The target was a Cupin 2 conserved barrel domain protein from the Patescibacteria group.

Target sequence: MHEPAPEELWRRKLVDEGFDNVYIWRDAPHAEYHDHSHPFTSAHIILDGEMRVVSEKEGRILRPGDRMDVIAGTIHSVAMGDEGCRYIVAEKH

Starting antibody Fv, numbered sequentially along each chain: VH: EVQLVQSGAEVKKPGESLKISCKGSGYDFKYYYMGWVRQMPGKGLEWMGIIYPKDSDTRYSPSFQGQVTISADKSISTAYLQWSSLKASDTAMYYCARSKDSPFALGFWGQGTLVTVSS VL: DIVMTQSPDSLAVSLGERATINCKSSQSVFHSLSGKYLLAWYQQKPGQPPKLLIYWASTRASGVPDRFSGSGSGTDFTLTISSLQAEDVAVYYCQQGMFMLLTFGQGTKVEIK

The two are predicted to dock like this:
Amino acid sequence: MHEPAPEELWRRKLVDEGFDNVYIWRDAPHAEYHDHSHPFTSAHIILDGEMRVVSEKEGRILRPGDRMDVIAGTIHSVAMGDEGCRYIVAEKH
Amino acid sequence: EVQLVQSGAEVKKPGESLKISCKGSGYDFKYYYMGWVRQMPGKGLEWMGIIYPKDSDTRYSPSFQGQVTISADKSISTAYLQWSSLKASDTAMYYCARSKDSPFALGFWGQGTLVTVSS
Amino acid sequence: DIVMTQSPDSLAVSLGERATINCKSSQSVFHSLSGKYLLAWYQQKPGQPPKLLIYWASTRASGVPDRFSGSGSGTDFTLTISSLQAEDVAVYYCQQGMFMLLTFGQGTKVEIK
């Protein structure tokens, strides 16, 4: 039996969940995105490297295979790890 | 200081192969996308594609897919743009450009390599 | 493909006057994780490589004079030179980067009137 690539499995799952705009992004080591929010829900799945996410209630370090959803209107900030981070982004408009 | 130094100008005939280079210094080469941009004489900028040197993840503009090969050798901090068979329409200035922390912004540019293809 | 359309194609402005260049994308260029637009502006003077002026739609790159500003949202973006200087004669390009597939606008040539 074949094993599809992890990215393809996630893409199919996210589309089935009603996400649109599913794509892969990569940021450099220690890239930062300061506090912000957006009026739609987004999902993020880590493929390589690490991403540190901080919201008002908690901080998490996300590693390959981890998923984090950002509910519409949630203020969050992000910093990439020592080797950067490659991740899937999906948006539900 | 980030510097991108490109190989020198080329004068070629149609049908010949060519590989031009872009050497990066002053940063950790493997962690930043390197892009290639064409500018035909008197024309605008055309993005050709990018490569992530650490894993050779390569993305091409649809206009250039199958027309050129983008590659990198991270052991010598060098990216390449390559044609297997040049055409007269490949006459242009070719720039390499390194991304900033996000891959979409081309923050650092090489001096350009002029490629002239004529019979 | 996201098409970037600049207007005007060329612009003649008197020294010290305001120059305004518009750029439209065929679809949204919003990046959710950063909360910003994947939109950059470049300046290319004759005989030189391009130079990054603005990224994230409104952030000036290091060393860029404050007379250059970027604005806009959604699909409509503007580069403004508040007081044109002789050294600002150049071609200006907008560029988007959605999906890590970059495209440039066709360019706007700015000249002194």

All structures and binding outcomes described here were predicted by computation, and none was measured.

## Round 1: VH position 52

Put simply, VH p.Tyr52His was predicted to make the antibody hold the target more tightly. In CDR-H2, tyrosine had only packed against target Arg26; the smaller histidine both packed and hydrogen-bonded there. Salt bridges also appeared from VH Lys54 to target Asp48 and Glu83, and from VH Asp57 to target Arg86. Together these apparently outweighed the losses, which included the hydrogen bond from VH Tyr33 to Arg26. The variant became the current lead.

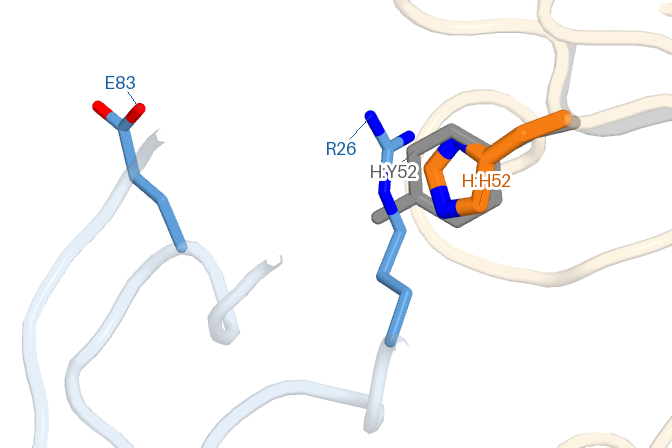
VH p.Tyr52His beside target Arg26 and Glu83, with the old side chain gray, the new one orange and target residues blue. The close-ups each come from a single predicted structure, whose polar contacts are dashed; the text follows the consensus of the predictions, so the two can differ.

## Round 2: VH positions 33 and 57

The variant with VH p.Tyr33Phe and p.Asp57Glu was computed to bind more avidly than the current lead. In CDR-H1, phenylalanine preserved the ring's packing against target Arg26. In CDR-H2, Asp57 had paired only with target Arg86, whereas glutamate, one methylene longer, bridged to both arginines. That reach was a plausible source of the gain, although neither substitution was tried alone. Both were carried forward.

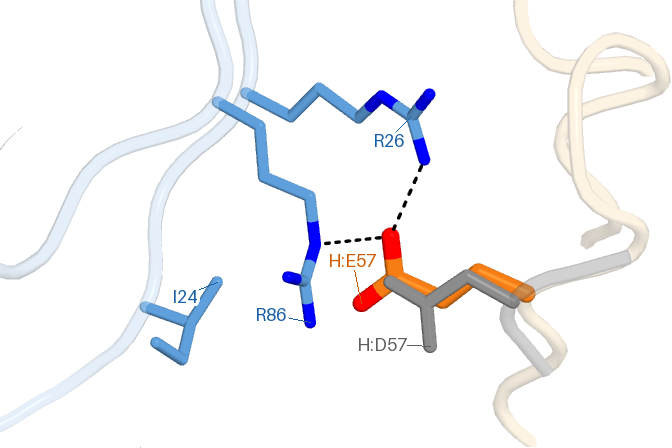
VH p.Asp57Glu with target Ile24, Arg26 and Arg86.

## Round 3: VH position 52 and VL position 100

If tested, VH p.His52Gly with VL p.Met100Phe would be expected to finish far behind the current lead. Histidine had hydrogen-bonded to target Arg26, and the CDR-L3 methionine had rested against target Trp25. The variant could not be placed reliably on the target, so its contacts were unknown. Removing one side chain or stiffening the other could each have been responsible, and the pair was dropped.

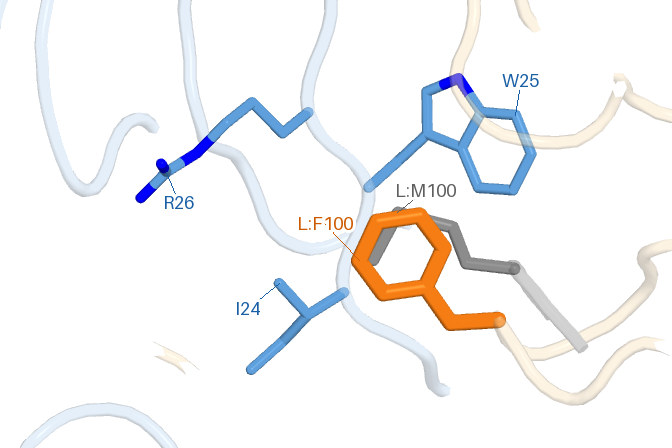
VL p.Met100Phe with target Ile24, Trp25 and Arg26.

## Round 4: VL position 34

Swapped into the current lead, VL p.Ser34Gly left predicted binding about the same. The CDR-L1 serine had packed against target Tyr33, while glycine only grazed Tyr33 and His36. VL Ser32 gained packing against target Glu91, but other contacts lapsed, including the hydrogen bond from VL His31 to target Trp25. The serine side chain seemed dispensable, though it stayed in the current lead.

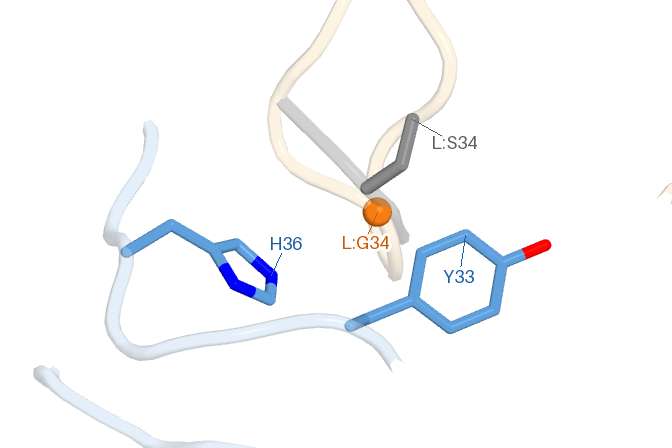
VL p.Ser34Gly with target Tyr33 and His36.

## Round 5: VH position 101 and VL position 38

The thing to know about VH p.Asp101Lys with VL p.Leu38Ile was that the pair strengthened the modelled interaction. Like aspartate, the CDR-H3 lysine made a backbone-to-backbone hydrogen bond with target Ala28 and packed against Ala31. In CDR-L1, isoleucine took over leucine's contact with target Trp25.

These unchanged contacts did not explain the gain. Elsewhere, VH Tyr31 acquired a hydrogen bond to target Glu83 and VH Ser102 met target Tyr33, although VH Arg59 approached the like-charged target Arg86. Both substitutions entered the current lead.

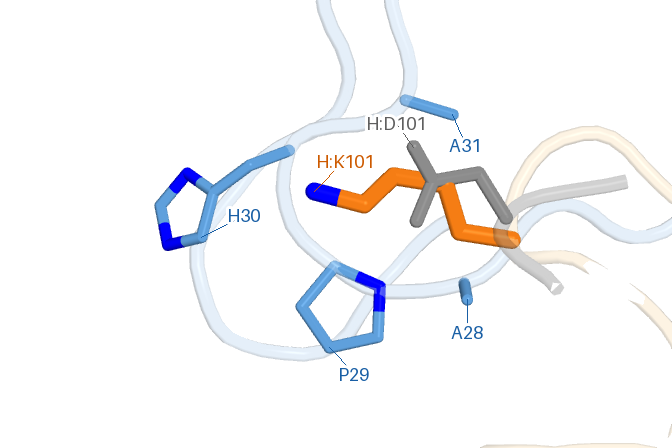
VH p.Asp101Lys with target Ala28, Pro29, His30 and Ala31.

## Round 6: VL position 34

Judged against the updated current lead, VL p.Ser34Gly conferred improved binding in the prediction. Glycine again exchanged serine's packing on target Tyr33 for a glancing contact. This time, however, VL His31 gained hydrogen bonds to target Tyr23 and Trp25 and packed against Tyr87. A more pliable loop may have let the histidine settle, but only in this background, given the neutral result in round 4. The glycine was kept.

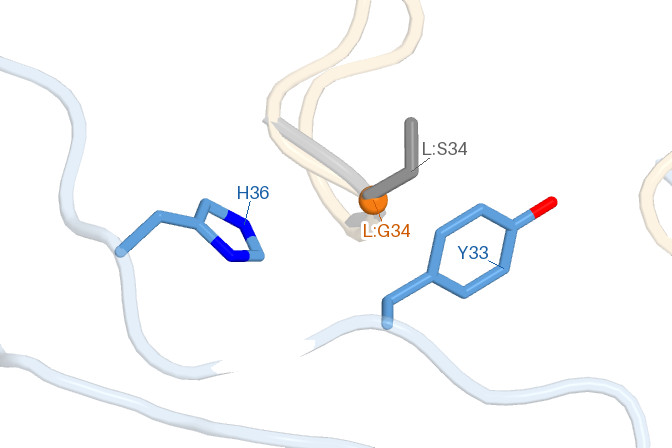
VL p.Ser34Gly with target Tyr33 and His36.

## Round 7: VL position 33

In short, VL p.Leu33His was predicted to make the antibody stick far less tightly. This CDR-L1 leucine sat among target His44, Met51, Val78 and Tyr87, with its backbone hydrogen-bonded to His36 and His76. Histidine touched the same side chains and added a hydrogen bond to His44, but lost the backbone bond to His76. A flat, polar ring probably fitted this largely hydrophobic pocket poorly, and leucine was retained.

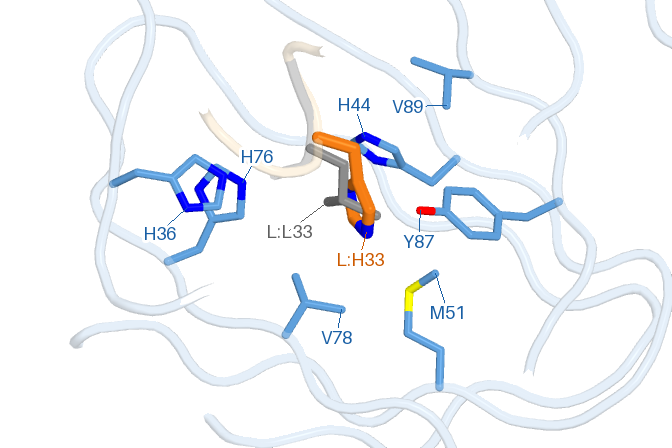
VL p.Leu33His among target His36, His44, Met51, His76, Val78 and Tyr87.

## Round 8: VL position 102

The VL p.Leu102Met variant was expected to bind about as well as the current lead. Neither side chain at this CDR-L3 position made lasting contact with the target, so exchanging one hydrophobic residue for another presumably mattered little. It was not adopted.

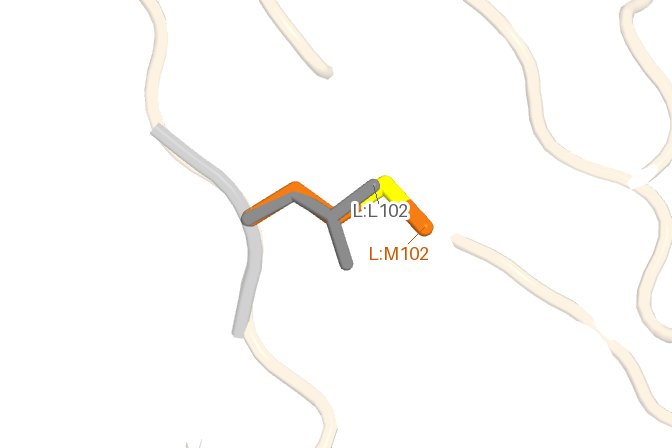
VL p.Leu102Met, with no target residue close enough to draw.

## Round 9: VH position 99

In a test, VH p.Ser99Thr would be expected to come out level with the current lead. Neither serine nor threonine consistently reached the target from this part of CDR-H3. VH Pro103 lost its packing against target Trp25 without evident cost, and serine remained.

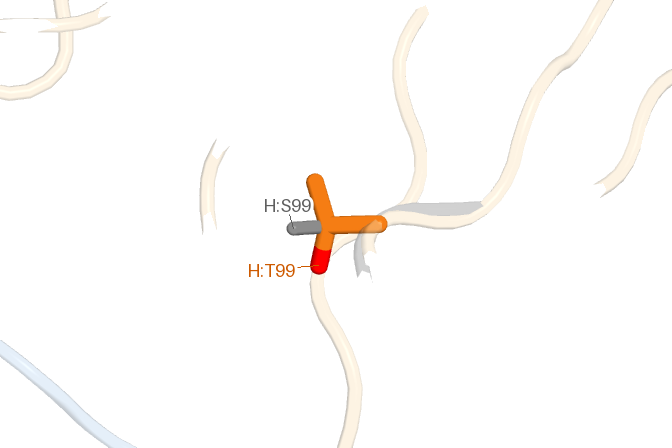
VH p.Ser99Thr, with no target residue close enough to draw.

## Round 10: VL positions 29 and 98

Introduced together, VL p.Val29Ile and p.Met98Tyr severely impaired predicted binding. Position 29 in CDR-L1 had no stable target contact with either residue. In CDR-L3, methionine had packed against target Tyr23 and Trp25; tyrosine kept Tyr23 and hydrogen-bonded to Asn21, but gave up Trp25. VL Ser32 also lost its backbone bond to Tyr23. The rigid ring may have fitted less well, or the larger isoleucine may have disturbed its own loop. Neither was kept.

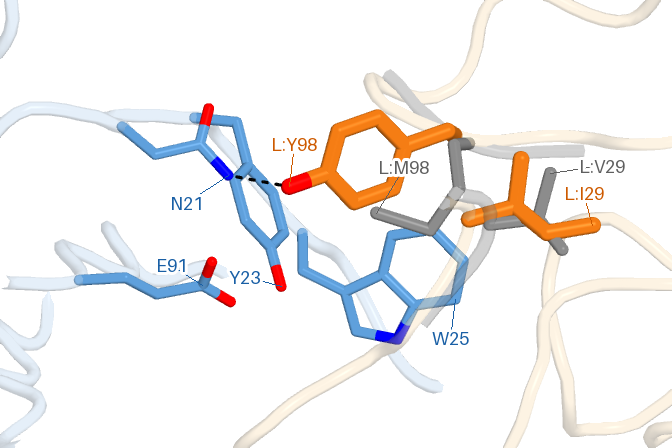
VL p.Met98Tyr and p.Val29Ile with target Asn21, Tyr23, Trp25 and Glu91.

## Round 11: VL positions 33 and 100

The main point about VL p.Leu33Ile with p.Met100Phe was that they greatly weakened the computed interaction. Isoleucine occupied leucine's pocket but, like histidine earlier, lost the backbone bond to target His76, hinting that shape mattered as well as hydrophobicity. Phenylalanine kept methionine's contacts with target Ile24 and Trp25 and added Arg26. It had also featured in the poorly placed variant of round 3, so either substitution could have been at fault. Both were discarded.

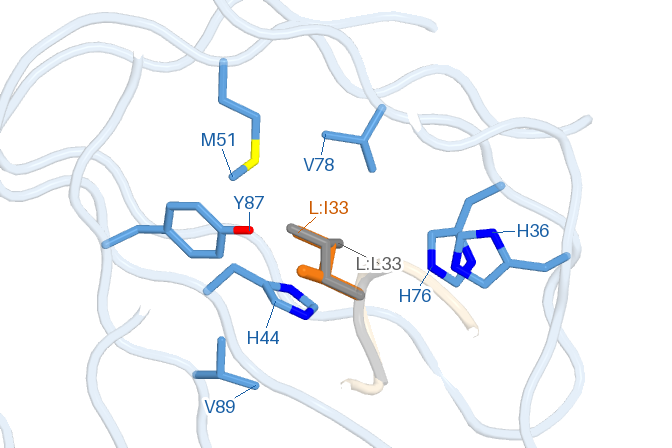
VL p.Leu33Ile among target His36, His44, Met51, His76, Val78 and Tyr87.

## Round 12: VH position 107

Compared with the current lead, VH p.Gly107Ala conferred essentially no change in predicted binding. This CDR-H3 position had no persistent target contact before or after, and the added methyl group appeared to be tolerated. The current lead kept glycine.

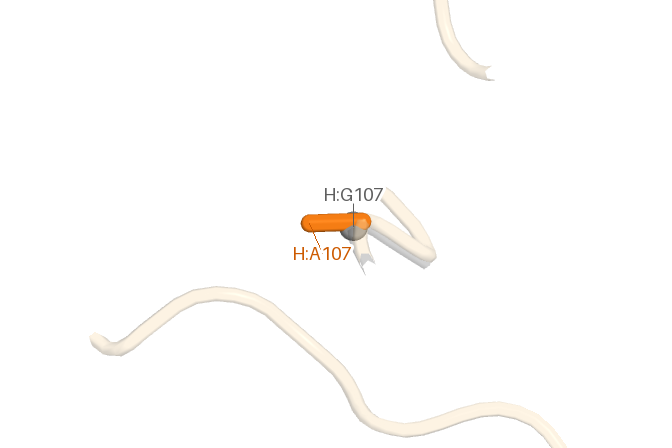
VH p.Gly107Ala, with no target residue close enough to draw.

## Round 13: VH position 101

Put plainly, the reversion VH p.Lys101Asp loosened the antibody's modelled grip. The backbone bond to target Ala28 survived, but lysine's packing against Ala28 and Ala31 disappeared, as did that of VL Met100 against target Trp25. Aspartate had packed here in earlier designs, so charge may also have counted: target Asp27 and Glu32 flanked this stretch, although lysine formed no salt bridge. With VL Ile38 held constant, the comparison supported a contribution from lysine itself, and it stayed.

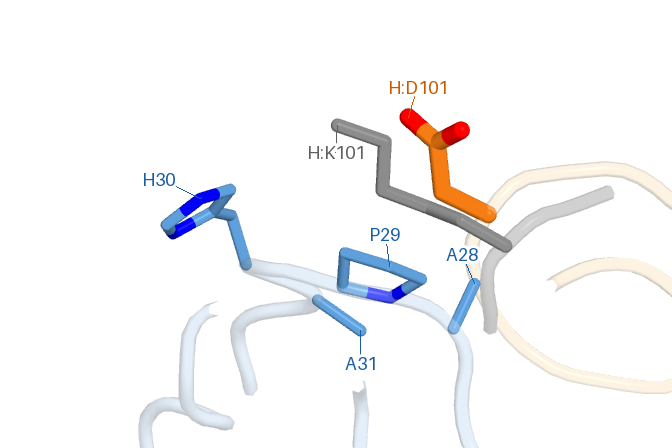
VH p.Lys101Asp with target Ala28, Pro29, His30 and Ala31.

## Round 14: VH positions 33 and 103

The variant carrying VH p.Phe33Leu and p.Pro103Val was predicted to bind less avidly than the current lead. Phenylalanine had packed against target Arg26, which leucine scarcely reached. The CDR-H3 proline had lain along target Trp25, Arg26 and Asp27, whereas valine made no sustained contact. Both changes stripped packing from the same strand, a likely explanation that could not be divided between them. Neither was carried forward.

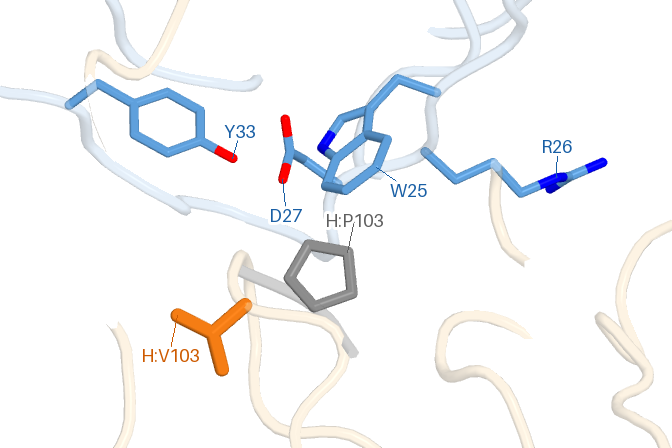
VH p.Pro103Val with target Trp25, Arg26, Asp27 and Tyr33.

## Round 15: VL position 35

Were VL p.Gly35Leu tested, it would be expected to fall far behind the current lead. The CDR-L1 glycine had made a backbone hydrogen bond to target His36. Leucine lost that bond while packing against His36, Ser37 and His38, and VH Tyr31, Ser102 and Pro103 each lost a contact. A side chain here probably prevented close backbone approach and shifted the antibody. Glycine was retained.

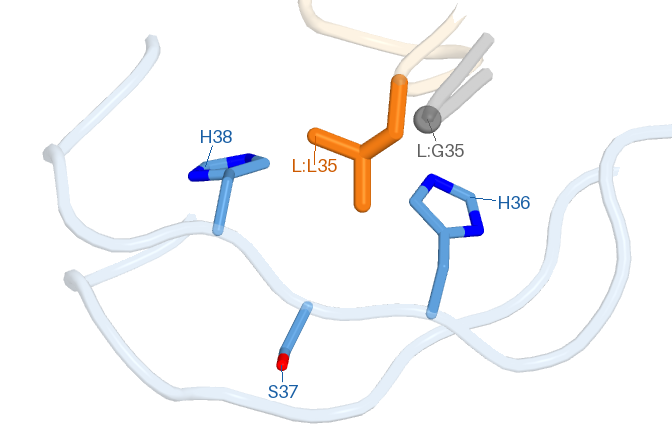
VL p.Gly35Leu with target His36, Ser37 and His38.

## Round 16: VH positions 33 and 52

Placed back into the current lead, VH p.Phe33Tyr and p.His52Tyr impaired computed binding. Tyr33 added a hydrogen bond to target Arg26, while Tyr52 gave up histidine's bond to it; both still packed there. VH Lys54 lost its salt bridges to target Asp48 and Glu83. This mirrored round 1 and suggested that histidine helped position CDR-H2, though the effect of Tyr33 was not isolated. The reversions were not kept.

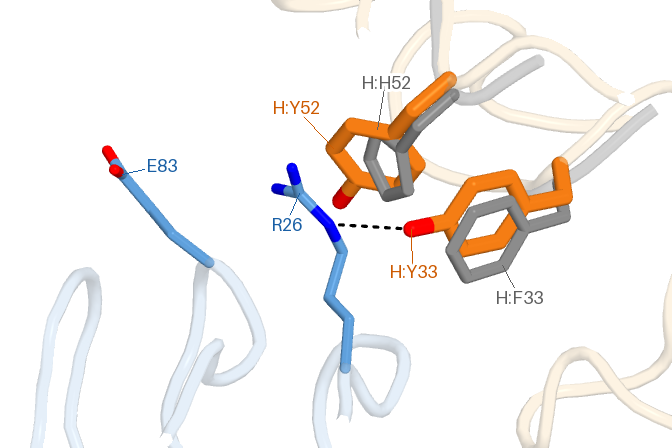
VH p.His52Tyr and p.Phe33Tyr with target Arg26 and Glu83.

## Round 17: VH position 32 and VL position 35

The thing to note about VH p.Tyr32Lys with VL p.Gly35Glu was that they sharply weakened the predicted interaction. In CDR-H1, lysine preserved tyrosine's packing against target Ala28. Glutamate hydrogen-bonded to the backbone of target Ser37 and His38, but forfeited glycine's bond to His36. The backbone bond from VH Lys101 to Ala28 also vanished. The parallel with round 15 pointed toward position 35, without clearing the lysine. The current lead stood.

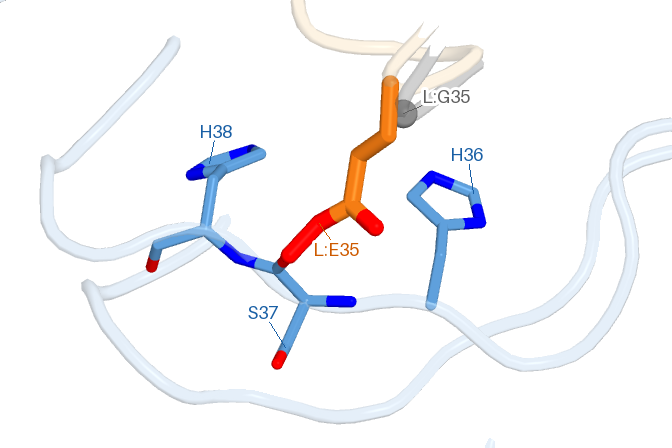
VL p.Gly35Glu with target His36, Ser37 and His38.

## Round 18: VH position 34

Set against the current lead, VH p.Met34Ile conferred no appreciable change in modelled binding. Neither hydrophobic residue engaged the target steadily from this CDR-H1 position, and the substitution was not adopted.

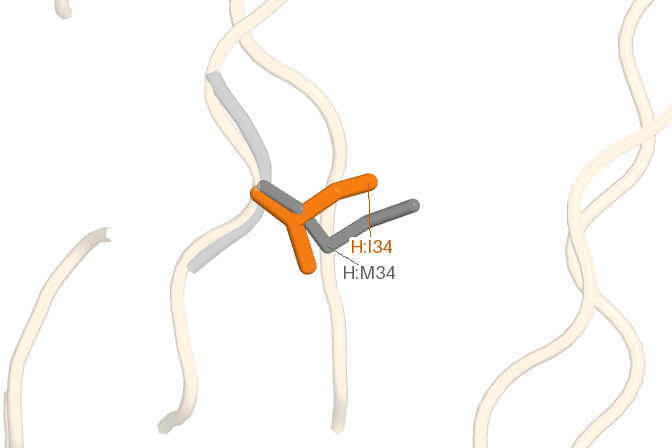
VH p.Met34Ile, with no target residue close enough to draw.

## The final design and what the target favored

The best design overall emerged from round 6. It carried VH p.Tyr33Phe, p.Tyr52His, p.Asp57Glu and p.Asp101Lys, with VL p.Ser34Gly and p.Leu38Ile. It was predicted to bind far better than the starting antibody, through a confidently modelled interface.

Final sequence: VH: EVQLVQSGAEVKKPGESLKISCKGSGYDFKYYFMGWVRQMPGKGLEWMGIIHPKDSETRYSPSFQGQVTISADKSISTAYLQWSSLKASDTAMYYCARSKKSPFALGFWGQGTLVTVSS VL: DIVMTQSPDSLAVSLGERATINCKSSQSVFHSLGGKYILAWYQQKPGQPPKLLIYWASTRASGVPDRFSGSGSGTDFTLTISSLQAEDVAVYYCQQGMFMLLTFGQGTKVEIK

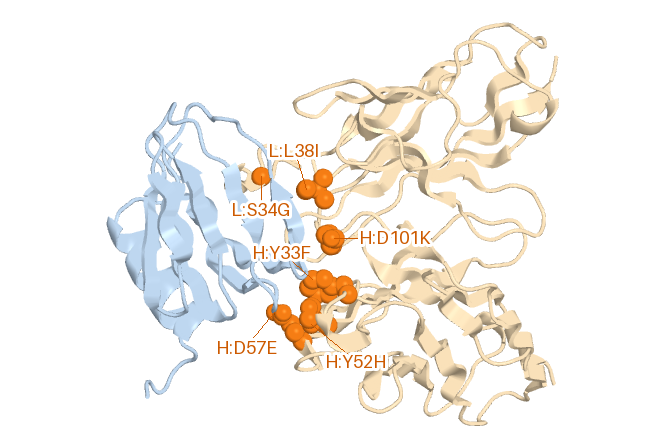
The whole final complex, with the target pale blue, the antibody pale orange and side chains that differ from the start shown as orange spheres.

Around target Arg26, the predictions favored an aromatic ring at VH 33, a hydrogen-bonding histidine at VH 52 and acidic residues at VH 55 and 57, with glutamate also reaching target Arg86. VH Lys54 complemented target Asp48 and Glu83, and lysine was preferred to aspartate at VH 101. Target Trp25 was covered by the largely nonpolar VH Pro103 and Phe104 and VL Ile38, Met98 and Met100, while VL His31 supplied a hydrogen bond.

In CDR-L1, the predictions favored leucine at VL 33 for the pocket lined by target His44, Met51, Val78 and Tyr87, glycine at VL 35 for backbone bonding to target His36, and, in the later background, glycine at VL 34. They argued against a polar ring in that pocket and bulky side chains at VL 35. On evidence from paired substitutions only, they also disfavored isoleucine at VL 33, aromatic rings at VL 98 and 100, and loss of packing at VH 33 and 103. Conservative single changes away from the interface offered nothing, and new hydrogen bonds did not rescue variants that had lost established backbone bonds.